User: The target is a phasin family protein from Bauldia.

Target sequence: MPSTPFEIPEQIREMADRTVEQARKAIGQYIDATQKAVADAEGSARTVRDSAADVGRQALAFVEDNVSASFDFAHRVLQARTVEEIAALQREFLTKQMASLSEQGKSLGEMAGRATSEAMSKIKK

Starting binder sequence: MERVLERLRELADLYDSVDDPAQRAFLLIPYNIFSTVGFSLNPDDDFIDSLYEFFARPYEEVRNS

A model of the two together, with the target as the first chain:
């Protein structure tokens, strides 16, 4: 059989769509609850905790970006017509996510290093 | 993070059980979402188990039909 469009039963596609949407809602609610907990902690923050809260908030923003990318991948796979299209989407996703995680790790490391330097400066006195 | 790795292994086992290339390719959806959430957010075990159920149950129903 040549690389022709495969037929995904409509029932499977509809179930996958519902499953992805429900997961998006549950994950979004979990992230929202975590962000509220971080914001509530800020209400009593000290200088060192203020810097740690900033790192935590940026990390959650990166999580949100990463999760969004994975759902974009899911949407594209649900529209794909061949296994070859899905294989290409998977390679694109992995390449993009590896680059993003590397940049995110660099960014968080720089923020954490700044917070540590501020704390060490305080201790030095 | 141990729970994330445990459930990810269970998803991989589901992949190995599917012979249909199209269905195996479709399993990349739950696999990539689960790994992304697990490694990025590291949520508690209850949420990880709930997310796993979202992606494992529908697949098992389809495989059995």
């Amino acid at each position: 059989m040549p690389s022709t469009p495969f037929e995904i039963p409509e029932q499977i596609r509809e179930m996958a769509d519902r499953t992805v949407e429900q997961a998006r809602k549950a994950i979004g609610q979990y992230i929202d609850a975590t962000q509220k907990a971080v914001a509530d902690a800020e209400g009593s923050a000290r200088t060192v905790r203020d810097s740690a809260a900033d790192v935590g908030r940026q990390a959650l923003a990166f999580v949100e970006d990463n999760v969004s990318a994975s759902f974009d991948f899911a949407h594209r796979v649900l529209q794909a017509r061949t296994v070859e299209e899905i294989a290409a989407l998977q390679r694109e996703f992995l390449t993009k996510q590896m680059a993003s995680l590397s940049e995110q790790g660099k960014s968080l490391g720089e923020m954490a290093g700044r917070a540590t330097s501020e704390a060490m400066s305080k201790i030095k006195k | 993070m141990e729970r994330v790795l445990e459930r990810l292994r269970e998803l991989a086992d589901l992949y190995d059980s599917v012979d249909d290339p199209a269905q195996r390719a479709f399993l990349l959806i739950p696999y990539n979402i689960f790994s992304t959430v697990g490694f990025s957010l590291n949520p508690d075990d209850d949420f990880i188990d709930s997310l796993y159920e979202f992606f494992a149950r529908p697949y098992e129903e389809v495989r059995n039909s």

Model: Every structure and outcome here comes from prediction rather than measurement.

User: How does the binder fare with L51G and F54N together?

Model: This mutant ranks far lower than the starting design, which remains the incumbent. Both positions lie in binder helix 3, where L51 rests against target I27 and F54 against target T19 and Q22. The mutant cannot be placed on the target with confidence. Both substitutions remove hydrophobic surface, and glycine may also loosen the helix, but their effects cannot be separated.

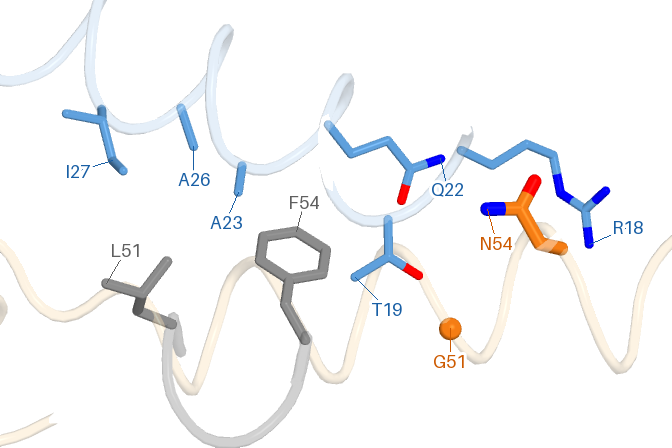
L51G and F54N are overlaid on the incumbent's pose near target T19, Q22 and I27, with old side chains gray, new ones orange and target residues blue. In every panel, a dashed line is a polar contact in that particular model; the text follows the consensus of the predictions, so the two can differ.

User: What about L51V alone?

Model: It ranks lower, so L51 stays. Leucine reaches target I27, whereas the valine mutant has no reliable bound arrangement. Valine is also hydrophobic, but it is shorter and less suited to a helix, which suggests that shape matters here.

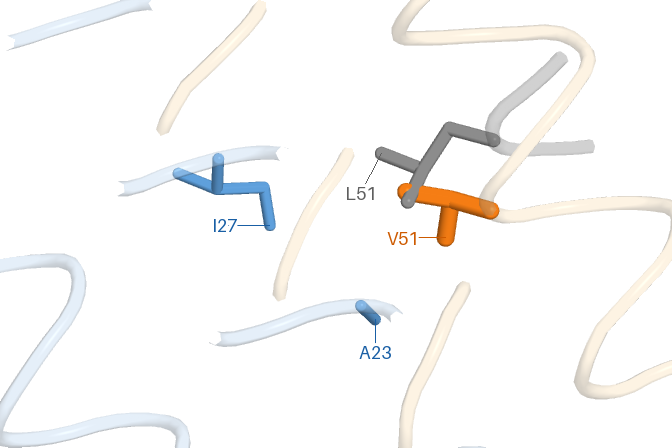
L51V is overlaid on the incumbent's pose beside target A23 and I27.

User: What happens with N32S and F54Y?

Model: The pair is computed to be strongly unfavorable and is dropped. N32, in binder helix 2, lies against target F73 and F93 and hydrogen bonds to target Q90. Serine may be too short to do the same, while tyrosine adds a hydroxyl to the ring beside target T19 and Q22. With no dependable model of the mutant complex, either could be responsible.

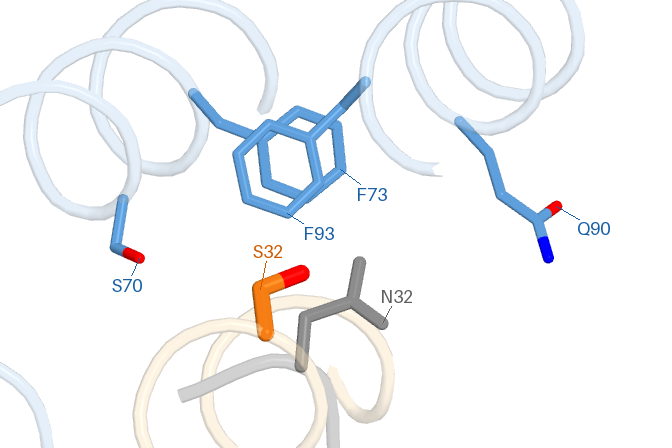
N32S is shown with target S70, F73, Q90 and F93.

User: And A22W with P43L?

Model: This mutant ranks far below the incumbent. A22, in binder helix 2, originally touches target F6, and P43, in the following loop, meets target Y30. The new contacts are uncertain. Tryptophan could crowd a site that accommodates alanine, and replacing proline could relax the loop, but neither effect is isolated.

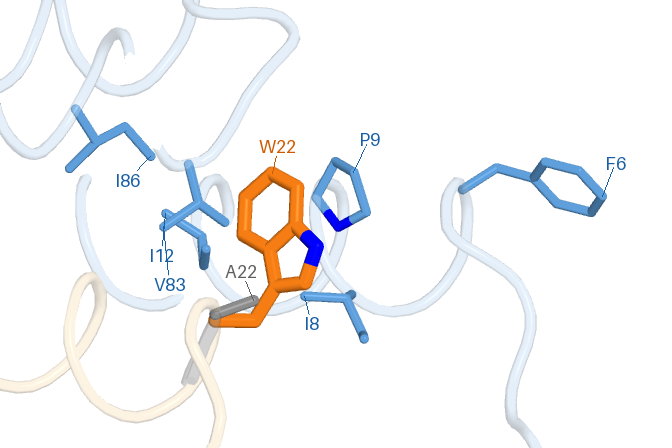
A22W is shown near target F6, I8, P9, I12, V83 and I86.

User: How does F54M do?

Model: It is predicted to bind more tightly and becomes the incumbent. Phenylalanine contacts target T19 and Q22, while methionine keeps Q22 and trades T19 for A23. Its flexible, unbranched side chain may settle against this stretch of target helix more easily than a rigid ring, while still supplying hydrophobic surface.

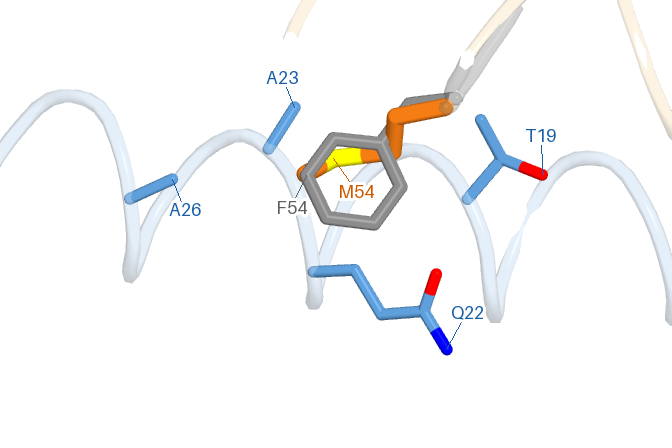
F54M is shown with target T19, Q22, A23 and A26.

User: With M54 in place, what do N32R and T36H do?

Model: Together they rank much lower, and neither is kept. In the incumbent, N32 has its hydrogen bond to target Q90, and T36, a turn along helix 2, sits against target N66, V67 and S70. The mutant's placement is unresolved. Both replacements are larger and arginine adds a charge, so crowding or a poorly accommodated charge is plausible.

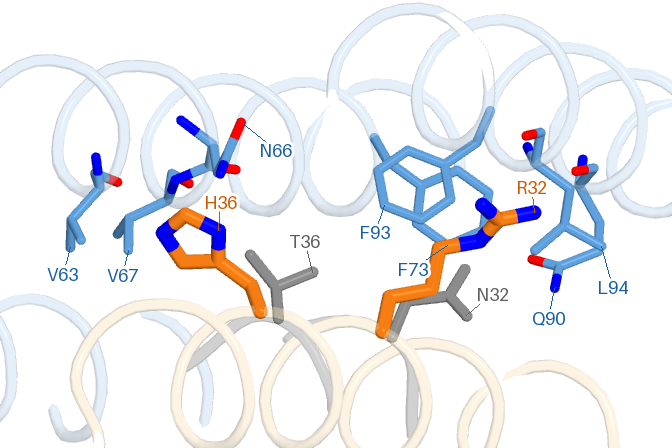
N32R and T36H are overlaid on the incumbent's pose near target N66, V67, F73, Q90 and F93.

User: What about A22S plus V37A?

Model: Predicted binding is much weaker, so the incumbent stands. Binder A22 only grazes target I8 and V83 at this stage, while V37, also in helix 2, contacts target I27. No trustworthy complex emerges for the mutant. Shortening valine could uncover I27, and serine adds polarity near nonpolar residues, but this pair cannot tell those explanations apart.

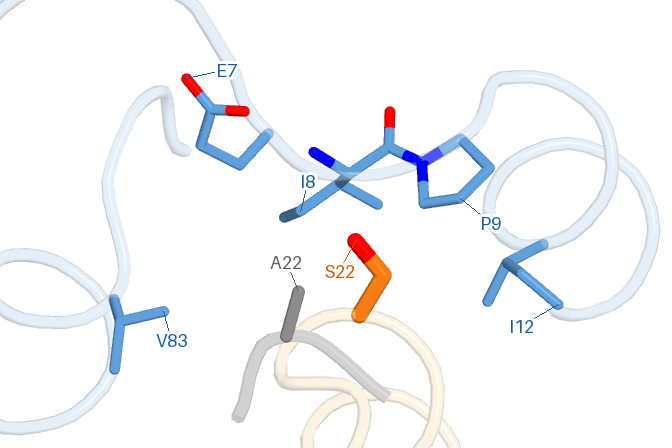
A22S is overlaid on the incumbent's pose near target I8, P9, I12 and V83.

User: How does L51Q compare?

Model: It ranks far lower and is discarded. Leucine's contact with target I27 gives way to an uncertain binding arrangement. Glutamine has enough length but ends in a polar amide, so together with the valine result, this suggests that the site needs both reach and hydrophobic character.

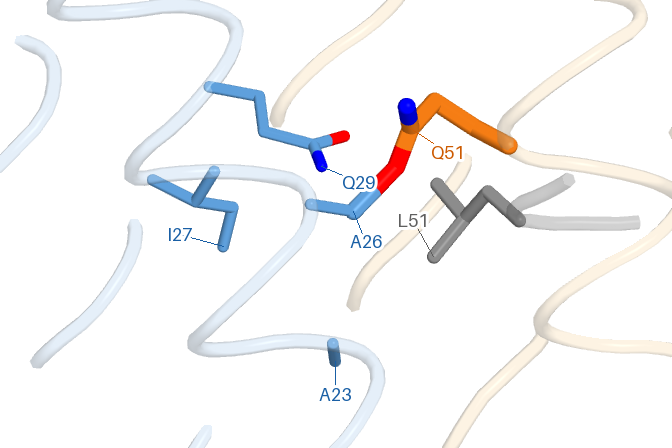
L51Q is shown with target A23, A26, I27 and Q29.

User: What does P58G do?

Model: This substitution is computed to be favorable and joins F54M in the incumbent. Proline, in binder helix 3, contacts target M15, whereas glycine only brushes target T19. Elsewhere, binder A22 gains target P9, binder L51 gains target A23, and binder T36 forms a hydrogen bond to target Q97. Binder Q23 loses target I12, and binder F26 loses target I8 and V77. Since glycine offers little contact itself, removing proline's constraint on the helix may let the binder settle differently.

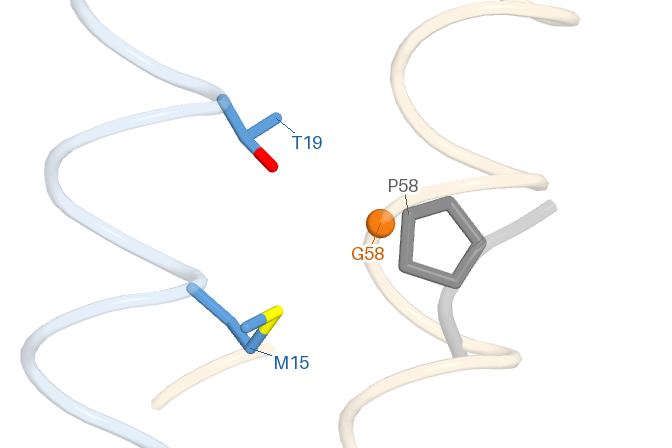
P58G is shown with target M15 and T19.

User: And L51Y on that background?

Model: The mutant is expected to bind far more weakly, so leucine stays. Binder L51 now touches both A23 and I27 on the target, while the tyrosine mutant has no convincing placement. A broad ring with a polar tip probably fits poorly in a space that suits leucine.

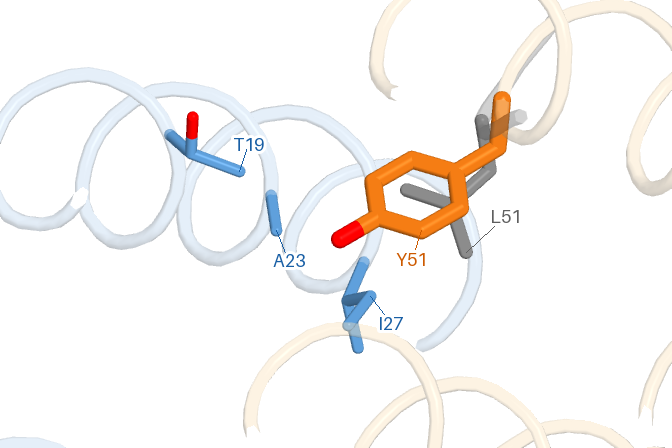
L51Y is shown with target T19, A23 and I27.

User: What is the effect of T36V?

Model: The ranking is about the same, and the incumbent keeps T36. Threonine contacts target N66, V67 and S70 and hydrogen bonds to Q97. The similarly shaped valine touches N66, V67 and Q97 without that bond, and binder A22 loses target P9. Nonpolar contact may roughly compensate for the missing hydrogen bond.

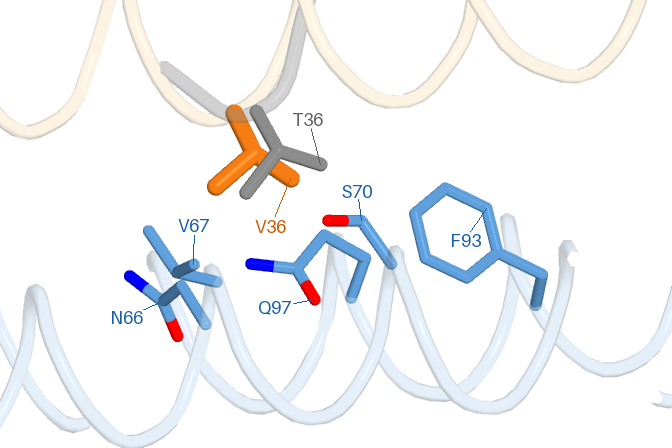
T36V is shown with target N66, V67, S70, F93 and Q97.

User: What about A22S by itself?

Model: It is computed to be roughly neutral and is not carried forward. Alanine and serine both contact target P9, so a small polar side chain seems tolerated. This points toward V37A as the problem in the earlier pair, although the background has since changed.

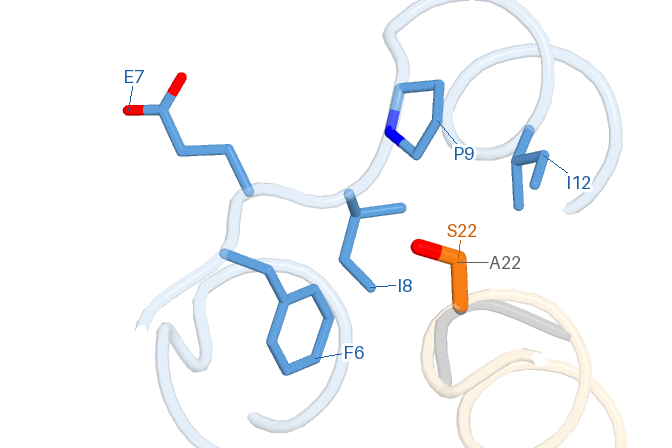
A22S is shown with target F6, E7, I8, P9 and I12.

User: How do T36V and V62I fare together?

Model: They rank higher, and both enter the incumbent. V36 again contacts target N66, V67 and Q97 without threonine's hydrogen bond. In binder helix 3, I62 keeps valine's contacts with target I12 and M15 and also reaches A16. Binder I29 gains target V20 and binder M54 shifts from target A23 to A26, while binder A22 and E61 lose target P9 and M15, respectively. Because T36V alone is neutral, isoleucine's extra reach into a hydrophobic patch is the likelier cause, though the two may cooperate.

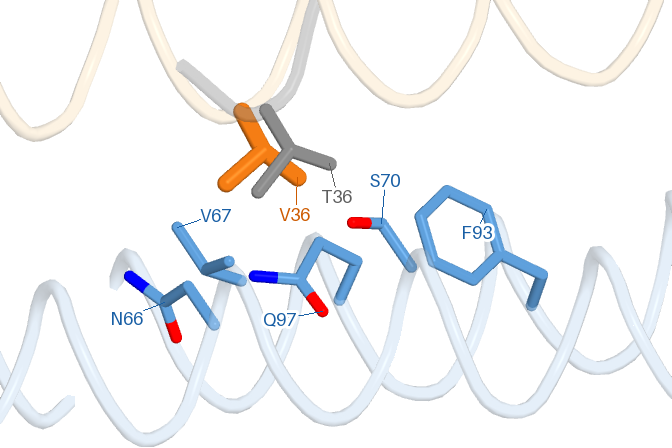
T36V is shown among target N66, V67, S70, F93 and Q97.

User: What happens with L41F and M54F?

Model: This combination is computed to be unfavorable and is set aside. Binder position 41, at the end of helix 2, touches target Y30 and V63 with either side chain, and position 54 likewise keeps target Q22 and A26. The contacts therefore do not explain the drop. M54F reverses an earlier favorable substitution, but L41F may also contribute.

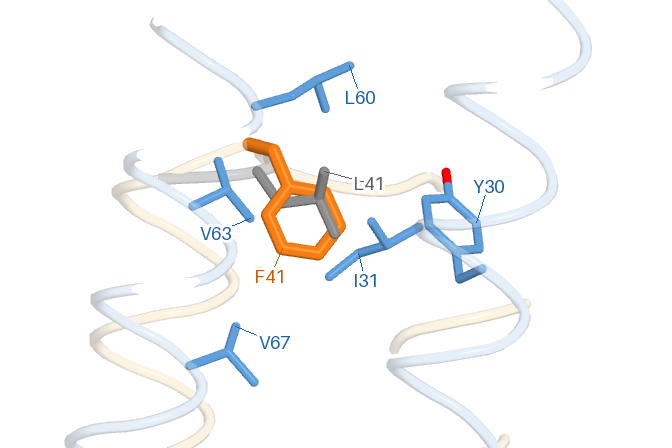
L41F is shown with target Y30, I31, L60, V63 and V67.

User: And A22G with D44L?

Model: The mutant ranks far lower, leaving the incumbent in place. Binder A22 rests against target I8, whereas glycine makes only glancing contact with target F6. In the binder loop, D44 hydrogen bonds through its backbone to target Y30, which leucine merely skims. Leucine has the same backbone groups, so the lost bond may reflect a shifted loop, while glycine may destabilize helix 2. Neither substitution can be blamed alone.

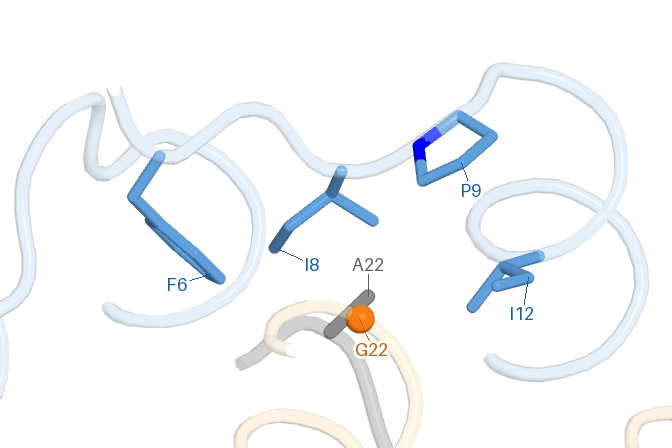
A22G is shown with target F6, I8, P9 and I12.

User: How does D46E do?

Model: It ranks about level with the incumbent, so D46 stays. Neither aspartate nor glutamate at this position in binder helix 3 makes a consistent target contact. Keeping the same charge away from the interface plausibly changes little.

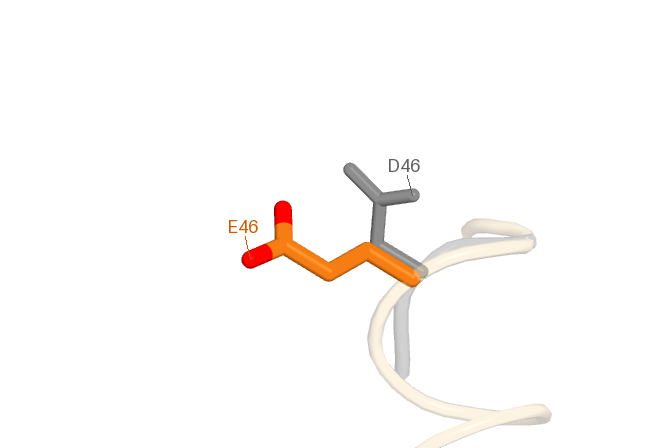
D46E is shown with no target residue close enough to draw.

User: Which design is best overall?

Model: The incumbent carrying T36V, F54M, P58G and V62I is best. It ranks far higher than the starting design, and its interface is predicted with confidence.

Final binder sequence: MERVLERLRELADLYDSVDDPAQRAFLLIPYNIFSVVGFSLNPDDDFIDSLYEMFARGYEEIRNS

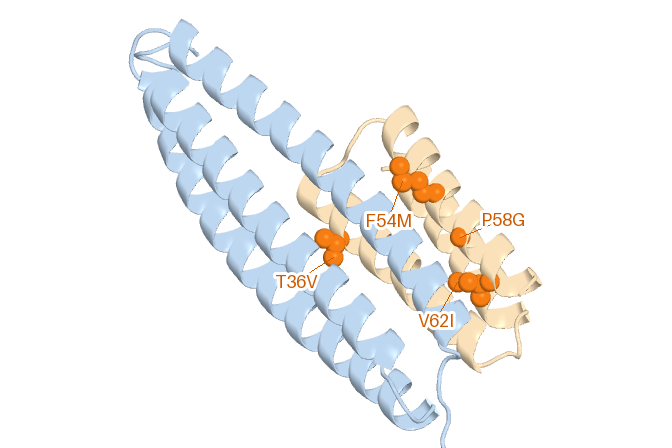
The whole final complex is shown with the target pale blue, the binder pale orange and the side chains that differ from the start as orange spheres.

User: What does this target want from a binder?

Model: The predictions favor a mostly hydrophobic face on binder helices 2 and 3, with a few polar anchors. In helix 2, F26 meets target A16, L28 meets target F73 and Q90, I29 meets target V20, A74, V77 and L78, and I33 meets target F71. Binder V37, F47 and L51 gather around target I27, while binder L41, P43 and F47 lie against target Y30.

The modelled hydrogen bonds run from binder N32 to target Q90, binder S40 to target N66, and the binder D44 backbone to target Y30. Binder E61 adds a salt bridge with target R18. Many of these positions are never varied alone, so their individual importance is inferred.

Among the binder positions varied, the predictions favor leucine at 51 over shorter, polar or aromatic alternatives. They prefer flexible methionine to phenylalanine at 54 and glycine to proline at 58, and they favor the longer isoleucine at 62 alongside valine at 36. Position 36 accepts either threonine or valine, position 22 accepts small alanine or serine, and position 46 accepts either acidic residue.

The paired mutants give less certain guidance on what to avoid. They argue for caution with bulky side chains at binder positions 22, 36 and 41, with glycine at 22, with shortening V37, and with replacing N32 or the loop residues P43 and D44.